# Side-chain changes in a minibinder against an Acholeplasma competence factor

How does a small protein hold on to a surface where greasy side chains lie among lysines and arginine, beside a strand with backbone hydrogen bonds on offer? That was the problem posed by this site on the genetic competence transcription factor from Acholeplasma.

The target sequence, possibly a single domain of the protein: MINYIKNDFDGGMTYPNKELIERSALGVIKKLCMRNLFTLEGYLKATKKTFNLGYKVPIYINDHHIFIYTKALKDYDNIFINYTEIKEVKSNKFGIEITFNNLEKIEVKLSIKNYKRLVMTIFSLYKYKESLVWMHFHQLSLDIVHHTHVIIIDEKTINNKGV

The starting minibinder, 79 residues long: NPDGEETITAEANATLPRVLAPFSVEQVDKLRKAVDLDDDVNAPPRGAGSAEASSRQWLERIARVMERVLGIKPDLDAQ

Predicted structure:
């Protein structure tokens, strides 16, 4: 379970349990991307172009790890926040207070307007990823049906010759 | 509860995927861009007395944009 990823004086690490530790928070994110068979750089380039997005593109790693972040990727004070573990977001004079499913709370300098924009972007990314899986499965099903049809025809031909 | 305070609850986070499920990638992306430009969606909640009421207003504002842009009124209460 990862609620957020940030830098500390000991490196970048996952919270609450420090399950992953790298030299930086960005390093932890890059490791998670590689574990899911893609590079962060390739993902950002493709996603920015496909959706005509600019700054702070959400990092959709898998259905359990979708990160929004508060500052530039390389900023030491940047925090990567796992959207999938968020229970509640409340605006305040400093930005937003985020409550996670385990009831942990953090306060970040992200406006609730920007949070809402990021949520809508996440759903666009989700729908896109869903469509890619469906398209691949549909194409595979067509190939199986075609192959099965050819086999059936060949068997009928063989049997007729054996008369 | 001060004017302009807003809460987005777990119920709202669960409702959006459900109401967006029947729409295509293109329709959801069209909605995203329209919501980003809509002044009503981006305004503070009005007279919300609770976190649930505040979060519901956001969903209802999105639903109005969805009806305008996609031509379909979502059922926010379907379960």
């Amino acid at each position: 379970m990862i609620n957020y990823i940030k830098n500390d004086f000991d490196g970048g690490m996952t919270y609450p349990n420090k399950e992953l530790i790298e030299r930086s928070a960005l390093g932890v994110i890059k490791k998670l991307c590689m574990r899911n068979l893609f590079t962060l750089e390739g993902y950002l380039k493709a996603t920015k172009k496909t959706f005509n997005l600019g700054y702070k593109v959400p990092i959709y790693i898998n259905d359990h790890h979708i990160f929004i972040y508060t500052k530039a990727l390389k900023d030491y004070d940047n925090i990567f926040i796992n959207y999938t573990e968020i229970k509640e977001v409340k605006s305040n004079k400093f930005g937003i207070e985020i409550t996670f499913n385990n009831l942990e709370k953090i306060e970040v300098k992200l406006s609730i307007k920007n949070y809402k924009r990021l949520v809508m972007t996440i759903f666009s990314l989700y729908k896109y990823k869903e469509s890619l899986v469906w398209m691949h499965f549909h194409q595979l099903s067509l190939d199986i049906v075609h192959h099965t049809h050819v086999i059936i025809i060949d068997e009928k031909t063989i049997n007729n010759k054996g008369v | 509860n001060p004017d302009g305070e807003e809460t987005i609850t777990a119920e709202a986070n669960a409702t959006l995927p459900r109401v967006l499920a029947p729409f295509s990638v293109e329709q959801v992306d069209k909605l995203r861009k329209a919501v980003d430009l809509d002044d009503d969606v981006n305004a503070p909640p009005r007279g919300a007395g609770s976190a649930e009421a505040s979060s519901r207003q956001w969903l209802e504002r999105i639903a109005r944009v969805m009806e305008r842009v996609l031509g379909i009124k979502p059922d926010l209460d379907a379960q």

At the outset, the binder's strand paired with the target strand running from Lys87 to Ser91. Its first two helices lay against the target helix bearing Met120, Phe123 and Lys127, and its third helix reached target Lys116. Each mutant was made from the best design so far, which I call the template, and compared with it. All structures were modeled, and the effects on binding were estimated from them without any experimental test.

1. Val25→Ala, near the start of the binder's second helix, gave a higher predicted affinity. Valine had rested against target Lys127 and Tyr128, whereas alanine kept only Lys127, and binder Asn13 also lost touch with target Tyr83. The contacts therefore did not explain the gain, though a beta-branched side chain may have suited this turn of helix poorly. The mutant became the template.

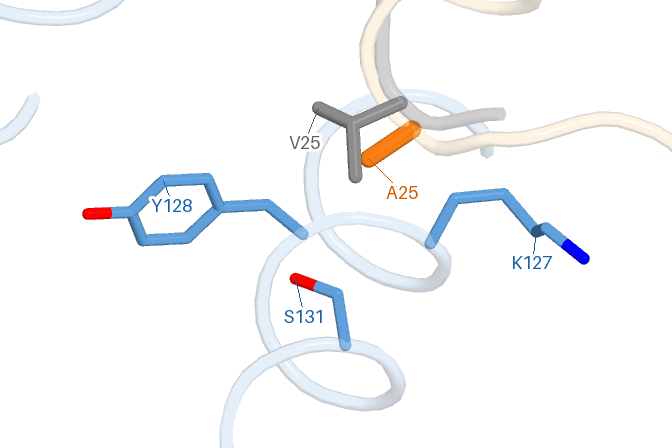
Val25→Ala is shown with the old side chain in gray, the new one in orange, and target Lys127, Tyr128 and Ser131 in blue. Only one of the repeated predictions is pictured each time, with dashes for its possible hydrogen bonds; some don't hold up in repeat predictions, and the text doesn't count them.

2. With Leu16→Lys, in the first helix, the design was predicted to bind far more weakly. Leucine had lain against the ring of target Phe123, and the lysine mutant could not be placed reliably on the target at all. A plausible reason was the cost of bringing a charge into a hydrophobic contact. Leucine stayed.

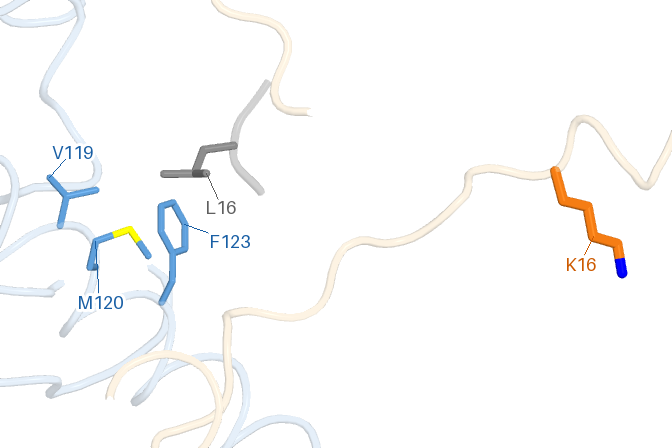
Leu16→Lys is shown near target Val119, Met120 and Phe123, with the mutant laid onto the template's pose.

3. Leu20→Tyr, one turn along the same helix, made a poorer predicted binder. Leucine had touched target Phe123, while tyrosine touched both Phe123 and Met120, and its backbone hydrogen-bonded to target Lys127. Extra contacts evidently did not guarantee a better fit. Perhaps the rigid ring and its hydroxyl were harder to accommodate here, and the change was dropped.

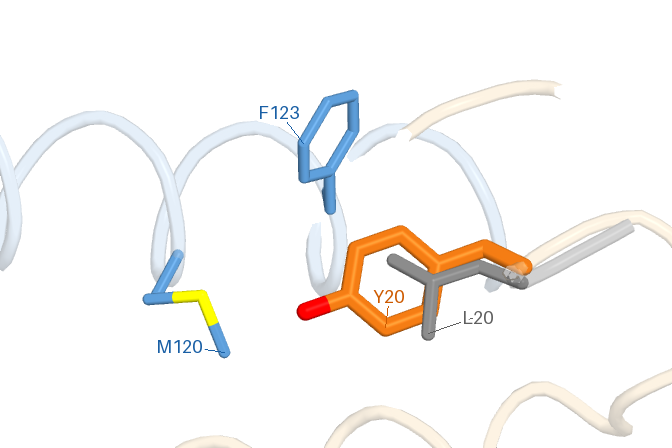
Leu20→Tyr appears beside target Met120 and Phe123.

4. Asp36→Glu, in the second helix, left predicted affinity about the same. In the template, aspartate both leaned on target Arg117 and formed a salt bridge with it. The longer glutamate kept the contact without the bridge, which suggested that this ion pair contributed little. The template kept its aspartate.

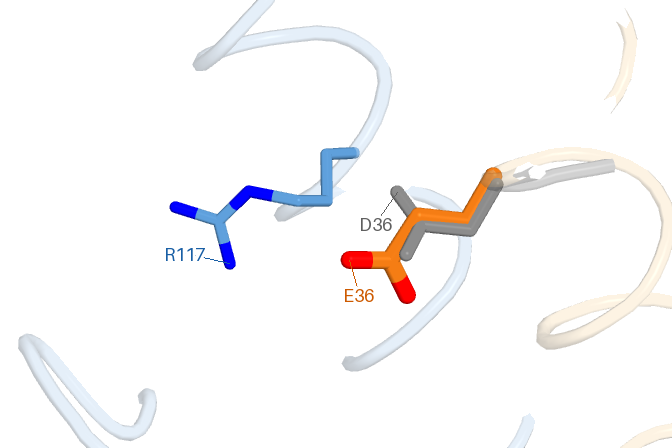
Asp36→Glu is drawn with target Arg117.

5. After Asn1→Lys, at the binder's amino terminus, the design was about as likely to bind, by the model. Neither residue made lasting contact with the target, so the added charge presumably remained in water, with little to gain or lose. The change was not carried forward.

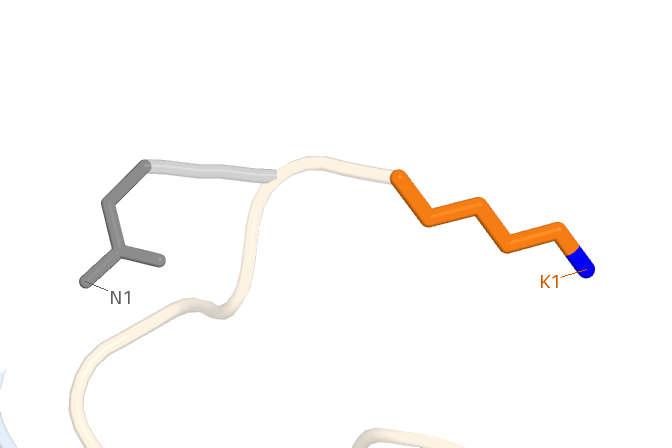
Asn1→Lys is shown with the template laid onto the mutant's pose and no target residue near enough to draw.

6. Pro17→Ala, in the first helix, was predicted to bind more tightly. Both residues touched target Phe123, and the difference appeared a turn away, where binder Asn13 regained its contact with target Tyr83 and formed hydrogen bonds to target Tyr83 and Tyr115. Proline lacks the amide hydrogen needed within a helix, so alanine may have allowed a more regular backbone that positioned Asn13 better. This mutant became the template, now carrying both alanine changes.

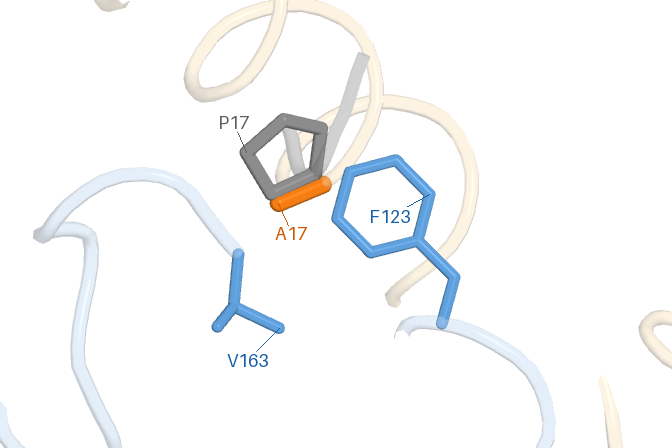
Pro17→Ala appears with target Phe123 and Val163.

7. For Arg32→His, in the second helix, predicted affinity was lower. Arginine had stretched across target Met120 and Thr121, hydrogen-bonding to target Ser124 and the backbone of Phe51. Histidine kept most of this and added a bond to Thr121, but lost the one to Phe51. Binder Asp29 also let go of target Phe51 and Ser124, as did binder Val28 of target Phe123. Arginine's reach seemed to support its neighbors, and it was retained.

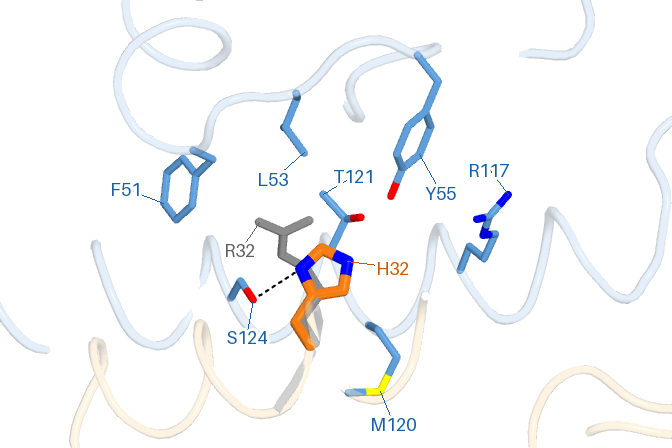
Arg32→His is shown among target Phe51, Leu53, Tyr55, Arg117, Met120, Thr121 and Ser124.

8. Leu31→Gln, next door in that helix, was predicted to bind far worse. Leucine had pressed against target Met120, but glutamine found no stable partner and the binder shifted. Binder Thr7 replaced Glu5 against target Lys90, binder Asn13 lost its bond to target Tyr115, and binder Val28 left target Phe123. A polar amide probably could not supply the hydrophobic packing that kept the helix seated. The change was discarded.

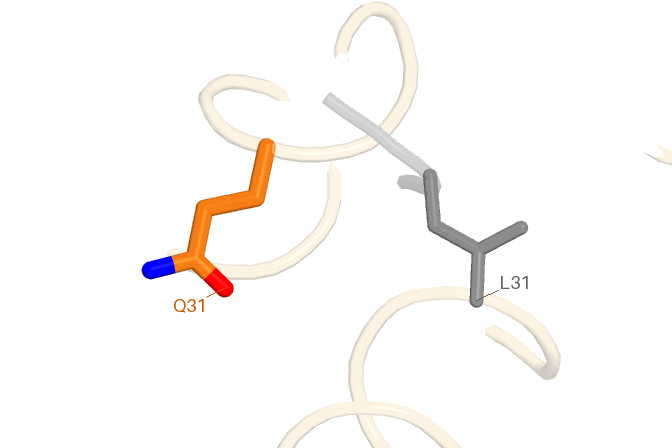
Leu31→Gln is shown with the template laid onto the mutant's pose and no target residue within drawing range.

9. Thr9→Asn, in the binder's strand, made no appreciable difference to predicted affinity. Either side chain only grazed target Lys87 and Glu88. Binder Asn13 lost its hydrogen bond to target Tyr115, which suggested that this bond alone did not account for the gain from Pro17→Ala. Threonine remained in the template.

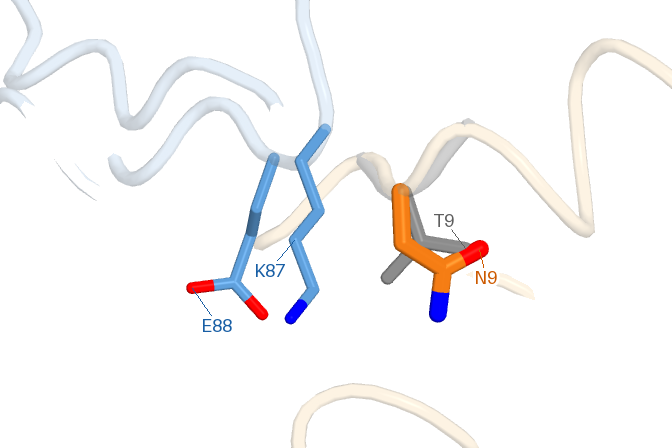
Thr9→Asn is drawn beside target Lys87 and Glu88.

10. Ala10→Lys, where the first helix began, was predicted to bind about as well as the template. Both residues sat against target Lys87 and shared a backbone hydrogen bond with it, and lysine added a bond to target Asn101. That addition may have done little more than replace a bond to water. The change was not kept.

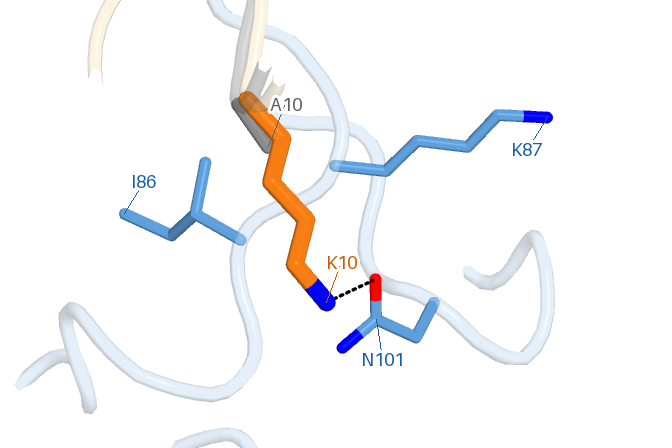
Ala10→Lys appears with target Ile86, Lys87 and Asn101.

11. Arg32→Tyr, back in the second helix, made the design less likely to bind, by the model. Tyrosine still covered target Met120 and Thr121 and gained a hydrogen bond to Thr121, but lacked arginine's bonds to target Ser124 and the Phe51 backbone. Binder Val28 again parted from target Phe123, and binder Asp29 from target Phe51. Apparently neither ring could stand in for a long, flexible hydrogen-bond donor, and arginine stayed.

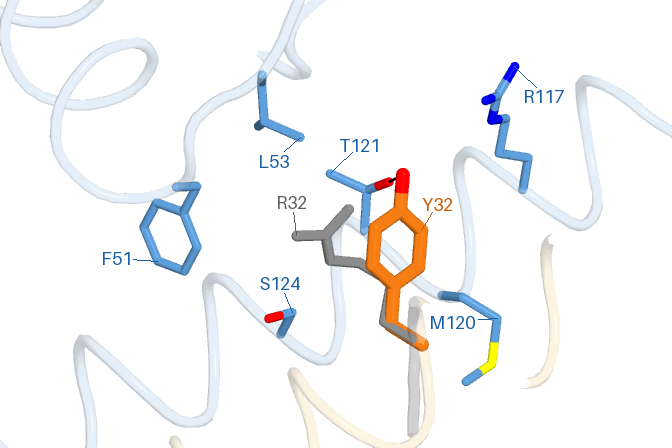
Arg32→Tyr is shown among target Phe51, Leu53, Arg117, Met120, Thr121 and Ser124.

12. With Ala14→Arg, in the first helix, predicted affinity was essentially unchanged. Neither the methyl group nor the much longer charged side chain engaged the target consistently. The position appeared to have room to spare, and the template remained as it was.

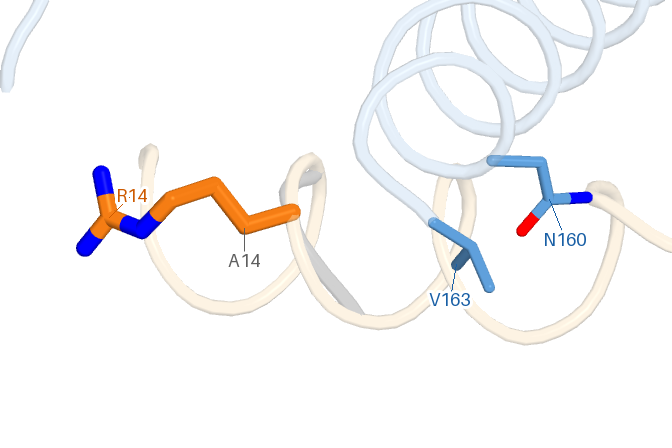
Ala14→Arg is drawn with target Asn160 and Val163.

13. Ala25→Pro, early in the second helix, gave a comparable predicted binder. Alanine had touched only target Lys127, while proline also reached target Tyr128 and Ser131. Proline is often tolerated in a helix's first turn, where its missing amide hydrogen matters little. Since it met Tyr128 without penalty, valine's earlier disadvantage probably lay in its shape more than in that contact. Alanine was kept.

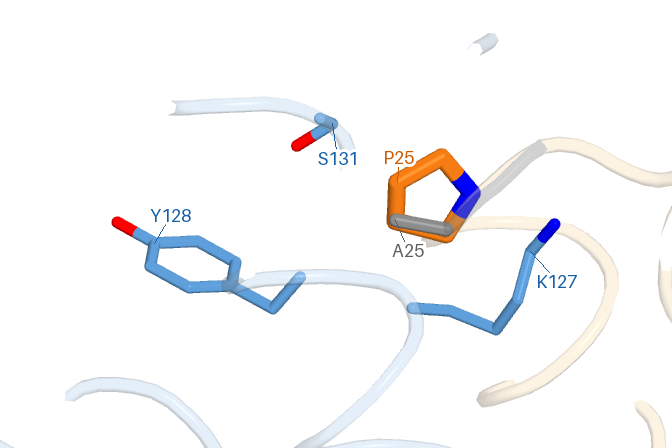
Ala25→Pro appears beside target Lys127, Tyr128 and Ser131.

14. Asn42→Pro, in the loop after the second helix, was predicted to bind more weakly. Asparagine had rested on target Lys113, a contact proline did not maintain. Elsewhere, binder Trp58 gained target Met120, but binder Asn13 no longer lay against target Tyr83, and binder Arg61 came close to the likewise positive target Lys116. A stiffer loop may have forced this rearrangement, with charge repulsion adding to the cost. The change was dropped.

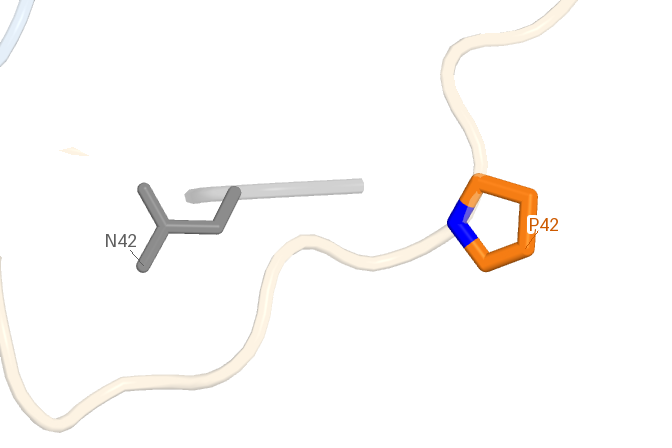
Asn42→Pro is shown with the template laid onto the mutant's pose and no target residue close enough to include.

15. Ala21→Glu, at the end of the first helix, was predicted to bind neither better nor worse. Both residues hydrogen-bonded to target Lys127 through their backbone, which probably explained why the side chain mattered so little. Glutamate formed no salt bridge with that lysine, and it was not adopted.

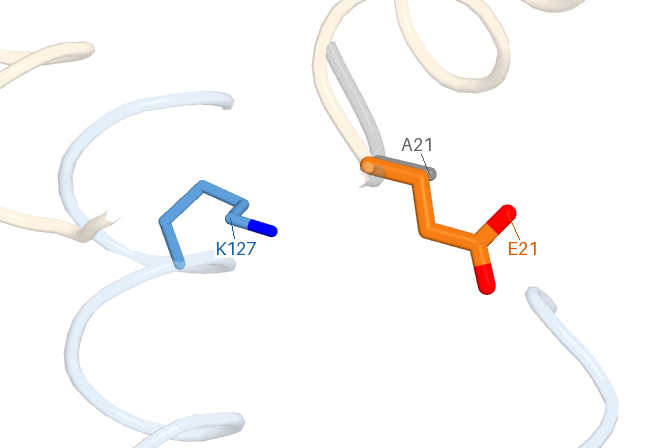
Ala21→Glu is drawn with target Lys127.

16. Ile8→Tyr, in the strand, left the design about as likely to bind, by the model. The backbone pairing with target Val89 survived, as did contacts with target Ile112 and Lys116. Tyrosine gave up target Tyr115 but hydrogen-bonded to Lys116, while binder Trp58 picked up target Val119. Gains and losses seemed to cancel, and isoleucine stayed.

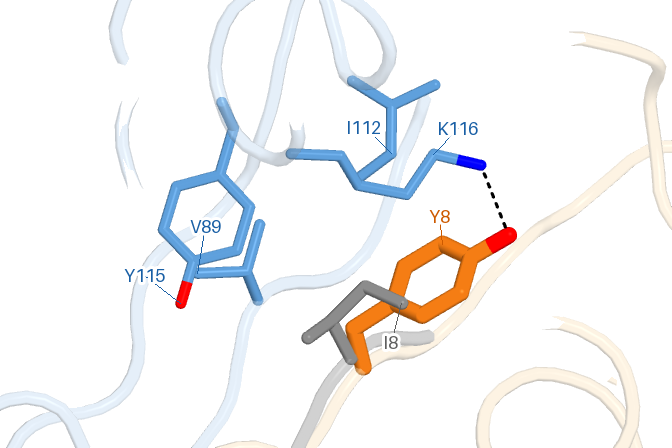
Ile8→Tyr appears among target Val89, Ile112, Tyr115 and Lys116.

The best design overall carried Val25→Ala + Pro17→Ala and was predicted to bind far better than the starting minibinder.

Its sequence: NPDGEETITAEANATLARVLAPFSAEQVDKLRKAVDLDDDVNAPPRGAGSAEASSRQWLERIARVMERVLGIKPDLDAQ

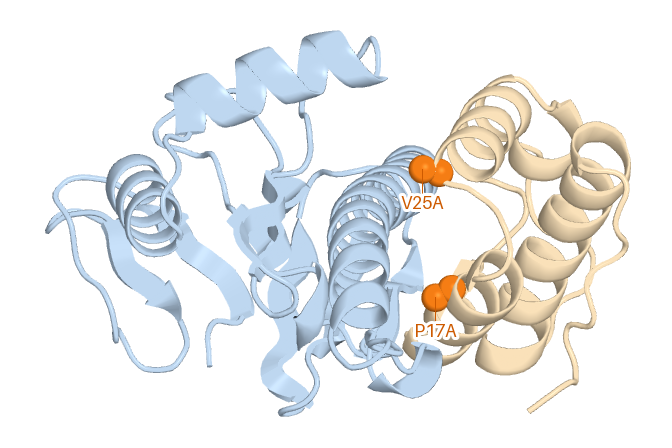
The whole final complex is shown with the target in pale blue, the binder in pale orange, and the side chains from Val25→Ala + Pro17→Ala as orange spheres.

So what did this target want from a binder? The predictions favored leucines at binder positions 16, 20 and 31, against target Phe123 and Met120. They favored arginine at binder position 32, linking target Ser124 to the Phe51 backbone, and asparagine over proline at position 42, beside target Lys113. Within the binder's helices, they preferred alanine to proline at 17, and alanine or proline to valine at 25. The best design also kept its backbone pairing with target Lys87, Val89 and Ser91, where binder position 8 accepted either isoleucine or tyrosine.

By the same predictions, the main things to avoid were charged or polar side chains in place of the hydrophobic Leu16 and Leu31, followed by rings at positions 20 and 32 and proline in the middle of the first helix or at position 42. New charges at binder positions 1, 10, 14 and 21 brought no clear benefit. What the predictions rewarded was keeping the hydrophobic patch covered and the arginine's hydrogen bonds intact, with small, helix-friendly residues alongside.